# Antibody Fv variants against ribonuclease UK114

Target, ribonuclease UK114: MSGEVKREVFVETAPKPVGPYSQAVESGCFMFVSGQIPINPETGALEEGGFKESAKRALDNLKAIVEGAGYSMDDIVKVTVYITDISRFSEFNEVYREYFNRPYPARAVVGVAALPLGAPLEVEAVLYTCRRK

Starting Fv, numbered sequentially along each chain: VH: EVQLVQSGAEVKKPGASVKVSCKASGYTFKSYAIHWVRQAPGQGLEWIGYIEPSSGRAVYRRKFQGRVTMTADTSTSTVYMELSSLRSEDTAVYYCARVVLPFSPYKDAYWGQGTLVTVSS VL: DVQVTQSPSSLSASVGDRVTITCRSSQSSDSLFNLKMFSWYLHKPGKAPQLLIYEASKRASGVPDRFSGSGSGTDFTLTISSLQPEDFATYYCQQNDSGRLTFGQGTKVEIK

The two are predicted to dock like this:
Amino acid sequence: MSGEVKREVFVETAPKPVGPYSQAVESGCFMFVSGQIPINPETGALEEGGFKESAKRALDNLKAIVEGAGYSMDDIVKVTVYITDISRFSEFNEVYREYFNRPYPARAVVGVAALPLGAPLEVEAVLYTCRRK
Amino acid sequence: EVQLVQSGAEVKKPGASVKVSCKASGYTFKSYAIHWVRQAPGQGLEWIGYIEPSSGRAVYRRKFQGRVTMTADTSTSTVYMELSSLRSEDTAVYYCARVVLPFSPYKDAYWGQGTLVTVSS
Amino acid sequence: DVQVTQSPSSLSASVGDRVTITCRSSQSSDSLFNLKMFSWYLHKPGKAPQLLIYEASKRASGVPDRFSGSGSGTDFTLTISSLQPEDFATYYCQQNDSGRLTFGQGTKVEIK
């Protein structure tokens, strides 16, 4: 059966796409979540405050998409993090540990020159969805 | 439908405070900031600030910092704007509004009916 | 602080006229996603402001086709192609900079 091989995920409590991308796409046993920058959905602006507040916002946006799609953060198998200032990695970890339980997803953290809107970080994720009850 | 309904007109003396309410309906209250804007007689529209109902965090225009306080009551879907140390130049119609935001499905703005605040001796 | 200069401050026109109002911002509204957070409002005494244009050029729901917006960066224009009796009002541009709003000083459009 070659029907819809990918399904768009849309969650009203996370930032709406402003370009040719989906918040997430589900295909087979996987869901691919687009990179989340720390946009505050109430104001449409990047989260104000320090790096930790931005990290919390980015992860909350990820969580909103995952849970709004009917899954758990425990279903995430891969996280990729892009940071413009890699020296802040330990601050990121302090926030990050609050969002995941053992076993932790596989993870990459990459320092980058710039992110959209001058964001300090961006988080993307992949879920495995077929073992969900 | 989205509606913002404000409290009634107020008459205050210089040095007093006023607290204007704005009750929201027809949308998820905690998902969108509420802005406050005023218009004094013969003047243009002037932005005062906004409040995020989810956290109670507010951002104020520098001119009003120290005199304005915004609060939100999520149980009644109501925001409040309190302006203290009133002067005659604070006489204005005060509006609450939900504006068009980036990264939002809403493509329209919604304004309260306005609240006239008169400051006179 | 963002400053927005609107011109003219007033104009006189007749029904059927083409009207052009401009705003210039002290700070660009550009973004990587081409988000032009610039709006136009119509305001009549005793009524709440009415949104006409959002994102520089998009008409709000129910707004007639005679209203159009254009511009990017620092320069923005509202055009009314054929002025109608109900269009005599004061018009405001508005820039949204990361949640902070700045209004132009307004343009009063009066019947000639």

Nothing here was measured in the laboratory: all structures and effects on binding are a model's predictions.

## CDR-H3 and the light-chain loops

What happens when VH F103R puts an arginine in the middle of CDR-H3?

The modelled interaction gets weaker, so the starting design remains the incumbent, the best design so far. VH Phe103 rests against target Pro15, Val18, Ile39, Gly44 and Leu117, and its backbone hydrogen-bonds to that of target Lys16. The mutant cannot be placed reliably on the target, but a charged side chain probably suits this largely nonpolar patch less well than an aromatic ring.

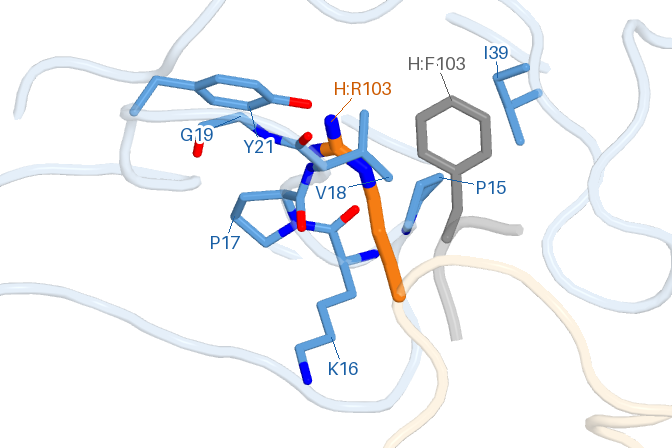
VH F103R is overlaid on the incumbent's pose near target Pro15, Val18 and Ile39, with the old side chain gray, the new one orange and target residues blue. Each close-up shows one of several predicted models, with close polar atoms joined by dashes; the discussion ignores those that don't recur across predictions.

Does VL K58N, which removes a positive charge from CDR-L2, make a difference?

Yes, it weakens the modelled interaction and is dropped. VL Lys58 has no consistent contact with the target, and the mutant's binding position is uncertain, so the contacts do not explain this result.

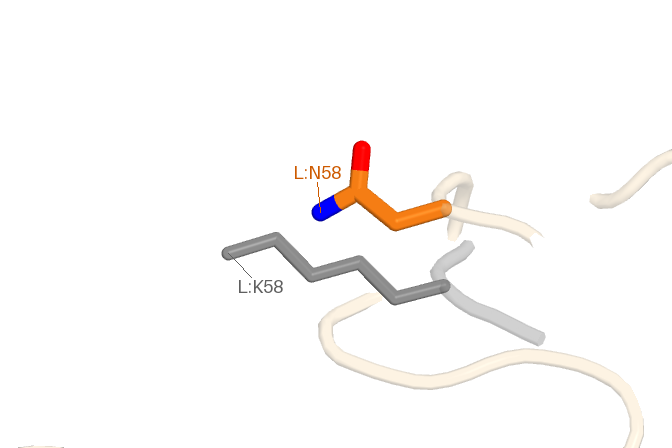
VL K58N is shown with no target residue near enough to draw.

How does a mutant with VH R57K in CDR-H2 and VL F33N in CDR-L1 compare?

Its predicted interaction is weaker, and neither replacement is kept. In the incumbent, VH Arg57 forms a salt bridge with target Glu47, while VL Phe33 lies against target Val18, Pro116 and Leu117. Lysine keeps the charge but changes the hydrogen-bonding geometry, and asparagine is a small, polar substitute for a ring. With two replacements and no dependable structure, either could be responsible.

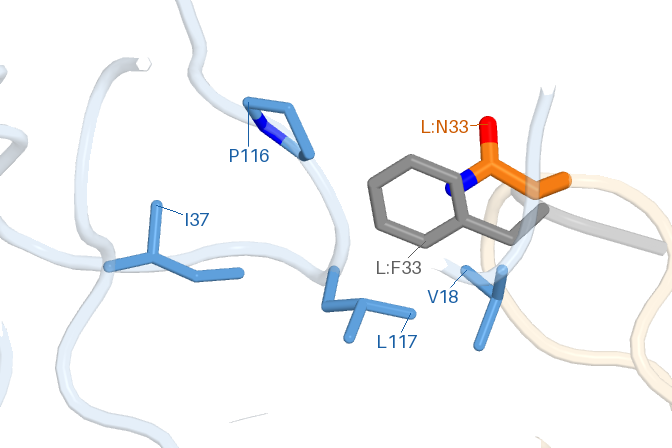
VL F33N is superimposed on the incumbent's pose beside target Val18, Ile37, Pro116 and Leu117.

## CDR-H2 and the target's acidic loop

What follows from VH V59H, which brings a larger, more polar side chain into CDR-H2?

A weaker modelled interaction follows, and the valine stays. VH Val59 only grazes target Glu48, and the histidine's contacts cannot be read with confidence. So slight an original contact offers little explanation.

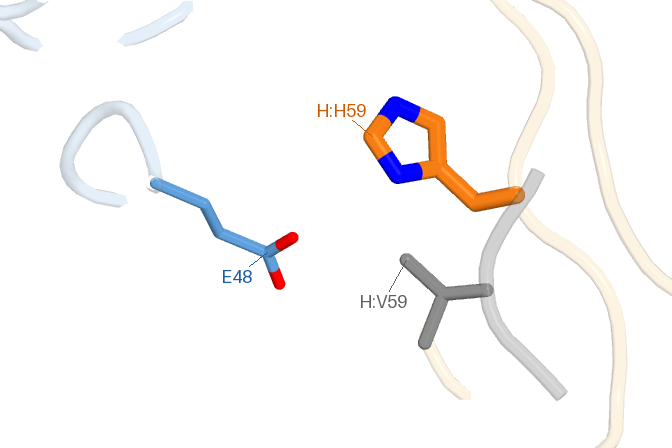
VH V59H is shown next to target Glu48.

Suppose CDR-H2 takes both VH S54M and VH R57K. Which way does the prediction move?

It moves toward a weaker interaction, leaving the incumbent in place. VH Ser54 hydrogen-bonds to target Glu42, and methionine has no hydroxyl to do the same. Lysine may also pair with target Glu47 less well than VH Arg57 does, though the mutant's pose is too uncertain to tell. Both mutants containing VH R57K lose, but neither tests it alone.

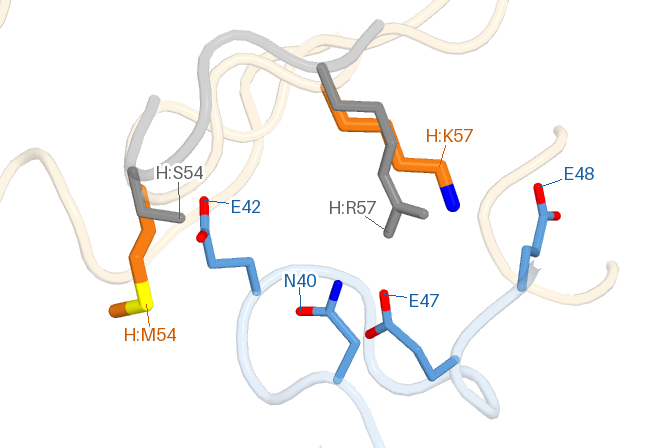
VH S54M and VH R57K are laid over the incumbent's pose with target Asn40, Glu42, Glu47 and Glu48.

What about an acidic replacement on its own, VH S54E?

The modelled interaction weakens again, and serine is retained. No reliable pose emerges, but the replacement trades a hydrogen-bond donor for a negative charge beside target Glu42. Loss of the small hydroxyl could matter for both methionine and glutamate, with repulsion a likely added cost here.

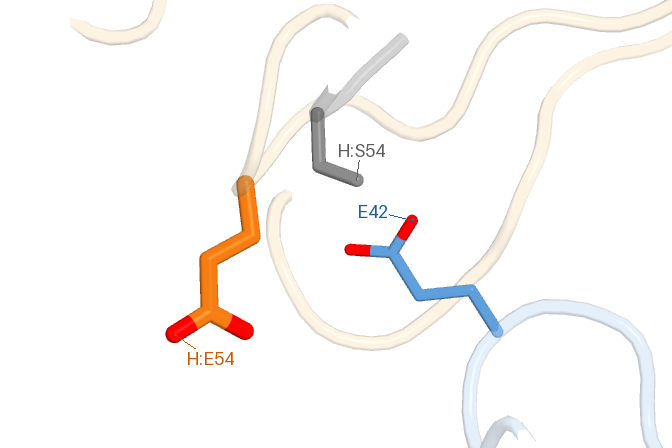
VH S54E is shown beside target Glu42.

## Side-chain packing around CDR-H3 and CDR-L1

How does VH R57N in CDR-H2 fare together with VH F103L in CDR-H3?

The pair weakens the predicted interaction and is set aside. Neutral asparagine cannot form the salt bridge to target Glu47. Leucine is still hydrophobic, but may cover less of the patch around target Val18, Ile39 and Leu117 than phenylalanine does. The model settles on no trustworthy pose, and the two effects cannot be separated.

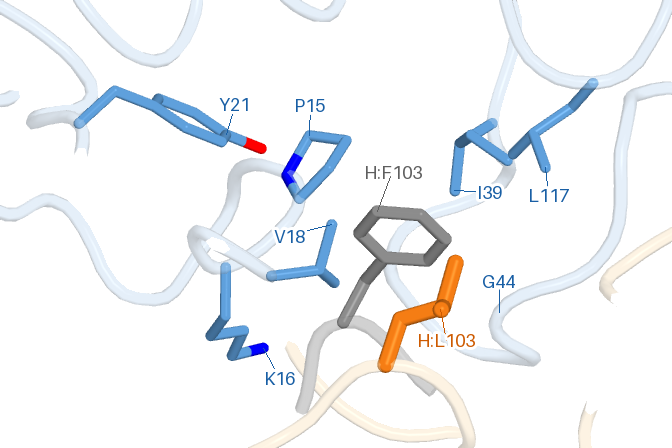
VH F103L is shown among target Pro15, Val18, Tyr21, Ile39 and Leu117.

What does VL L32E do by placing a carboxylate in CDR-L1?

It makes the modelled interaction weaker, so the incumbent stands. VL Leu32 leans on target Pro116. Where the glutamate sits is unresolved, but a proline ring offers it no charge partner, which suggests that this position prefers a nonpolar side chain.

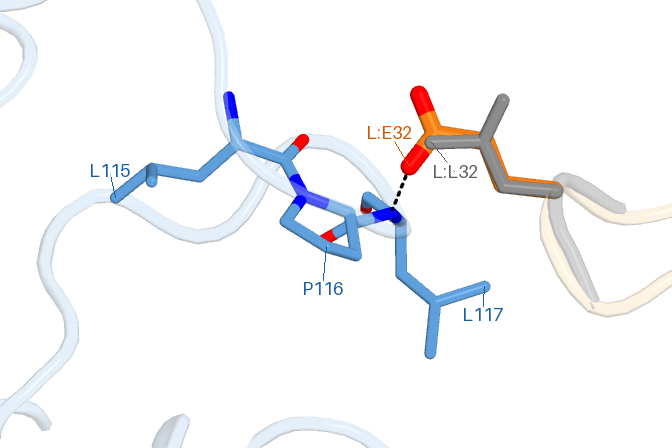
VL L32E is shown near target Leu115, Pro116 and Leu117.

Two side chains shrink with VH S54A in CDR-H2 and VH L101T in CDR-H3. What is the result?

The modelled interaction is weaker, and both are discarded. Alanine lacks the hydroxyl that bonds to target Glu42, and threonine is shorter and more polar than VH Leu101, which sits against target Thr43. Either loss is plausible, but the mutant's geometry is uncertain and neither replacement is isolated.

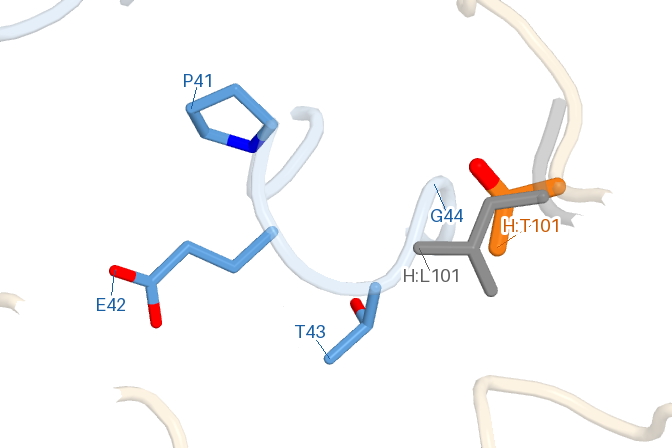
VH L101T is shown alongside target Pro41, Glu42, Thr43 and Gly44.

What happens when adjacent CDR-H3 residues change through VH S104R and VH P105V?

The modelled interaction gets much stronger, and this mutant becomes the incumbent. VH Ser104 merely brushes target Lys16, whereas VH Arg104 hydrogen-bonds to the backbone of target Pro41. VH Val105 keeps the proline's contact with target Lys16 and adds target Phe10. Elsewhere, VH Arg57 gains packing against target Glu48. Arginine's reach and the release of proline's backbone constraint may both help, but the gain belongs to the pair.

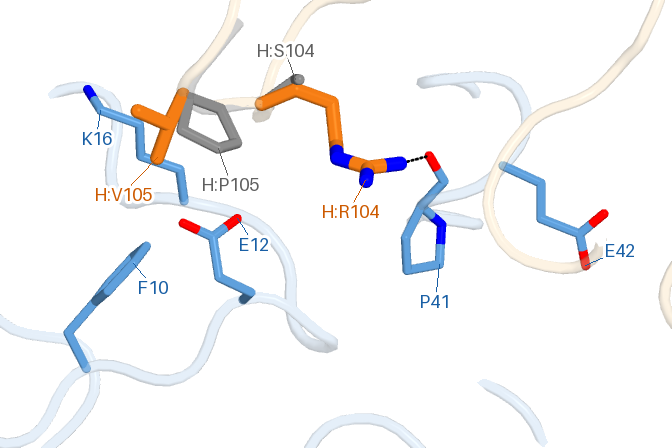
VH S104R and VH P105V are shown with target Phe10, Glu12, Lys16, Pro41 and Glu42.

## Around target Thr43 and Pro116

How does this incumbent respond to VH Y50L, an aromatic-to-aliphatic replacement in CDR-H2?

Its modelled interaction becomes far weaker, so tyrosine stays. VH Tyr50 presses against target Thr43, which leucine hardly reaches. VH Arg104 gains packing with target Pro41 and a hydrogen bond to the backbone of target Glu12, but these do not compensate. The larger ring seems necessary to fill the space beside target Thr43.

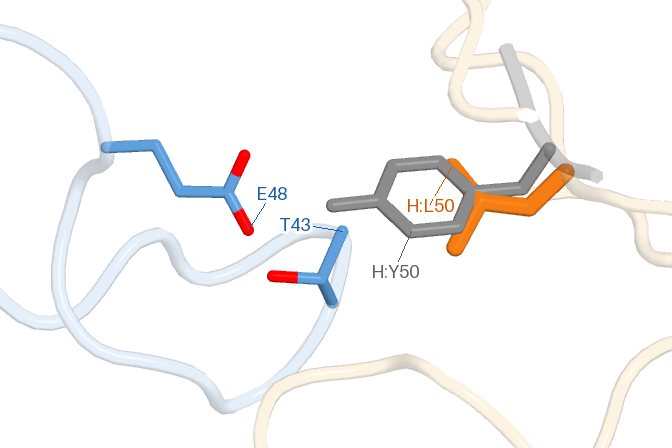
VH Y50L is shown with target Thr43 and Glu48.

What comes of a new phenylalanine in each chain, VH Y32F in CDR-H1 and VL L32F in CDR-L1?

The predicted interaction strengthens, and both replacements are carried forward. VH residue 32 only skims target Glu42 before and after. VL Phe32 keeps the leucine's contact with target Pro116 and extends to target Leu117, consistent with a preference for nonpolar side chains there.

Other contacts shift too. VH Arg57 exchanges a salt bridge with target Glu48 for a hydrogen bond to its backbone, VH Val59 settles against that same glutamate, and VH Arg104 packs against target Pro41. The broader VL contact is a plausible source of the gain, although neither replacement is tested alone.

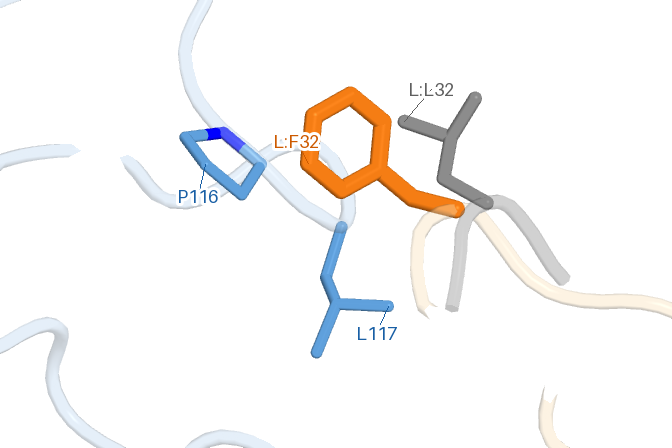
VL L32F is shown beside target Pro116 and Leu117.

Does it matter if VH R104T puts a short, neutral side chain into CDR-H3?

It does: the modelled interaction weakens, and arginine is kept. VH Arg104 both lies against target Pro41 and hydrogen-bonds to its backbone. Threonine loses these contacts and, like the earlier serine, makes only glancing contact with target Lys16. This single replacement suggests that arginine contributes in its own right, probably through its reach.

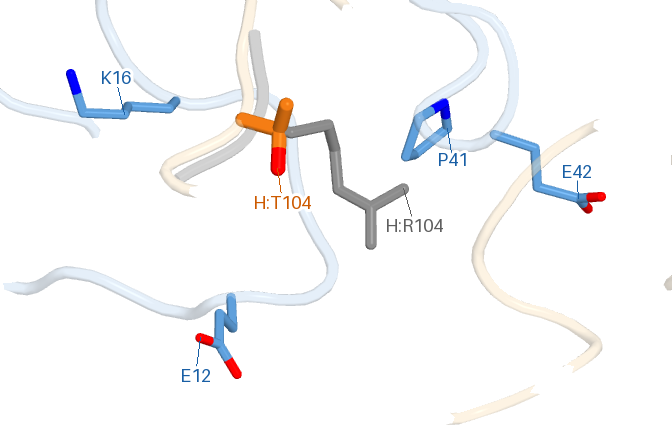
VH R104T is shown with target Glu12, Lys16, Pro41 and Glu42.

What is the effect of VL N96Q, which lengthens a CDR-L3 amide side chain by one methylene group?

The modelled interaction grows stronger, and the mutant takes over as incumbent. VL Asn96 has no stable target contact, while VL Gln96 just reaches target Thr43. The extra length may improve the fit, but such a light touch does not fully explain the gain.

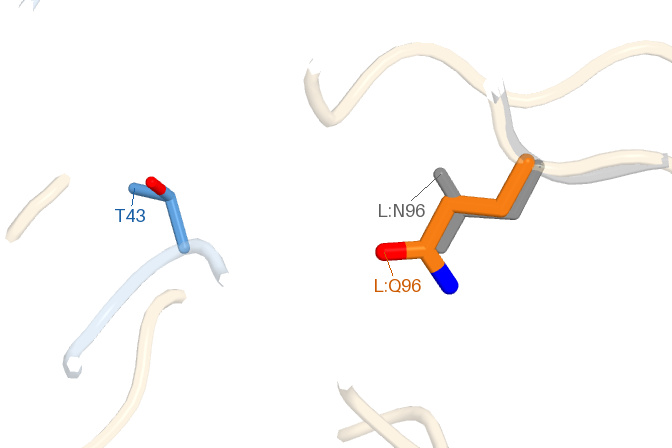
VL N96Q is shown near target Thr43.

## The whole interface

The best design of the series carries VH Y32F, S104R and P105V with VL L32F and N96Q. Its interface is predicted with confidence, and its modelled interaction is far stronger than the starting design's.

Its sequence is: VH: EVQLVQSGAEVKKPGASVKVSCKASGYTFKSFAIHWVRQAPGQGLEWIGYIEPSSGRAVYRRKFQGRVTMTADTSTSTVYMELSSLRSEDTAVYYCARVVLPFRVYKDAYWGQGTLVTVSS VL: DVQVTQSPSSLSASVGDRVTITCRSSQSSDSFFNLKMFSWYLHKPGKAPQLLIYEASKRASGVPDRFSGSGSGTDFTLTISSLQPEDFATYYCQQQDSGRLTFGQGTKVEIK

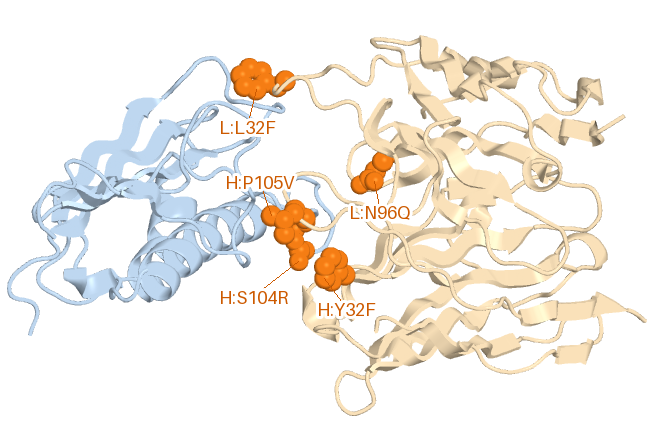
The final complex shows the target in pale blue and the Fv in pale orange, with side chains that differ from the start as orange spheres.

On the target's nonpolar surface, the predictions favor aromatic rings: VH Phe103 against target Pro15, Val18, Ile39 and Leu117, and VL Phe32 and VL Phe33 against target Pro116 and Leu117. Nearby, VL Leu35 meets target Val18, VH Val105 meets target Phe10 and Lys16, and VH Tyr106 hydrogen-bonds to target Glu12.

Along the target loop from Asn40 to Glu48, they favor a mix of bulk and hydrogen-bond donors. VH Tyr50 and VH Leu101 cover target Thr43, with VL Gln96 at its edge. A small hydroxyl at VH Ser54 serves target Glu42, while the long, positive VH Arg57 and VH Arg104 reach target Glu47 and the backbone of target Pro41, respectively.

The predictions disfavor charge on the nonpolar patch, as at VH 103 or VL 32, an acid at VH 54, and shorter side chains at VH 50 or VH 104. They also favor keeping VH Val59 and VL Lys58, so a residue with little or no target contact is not automatically safe to replace.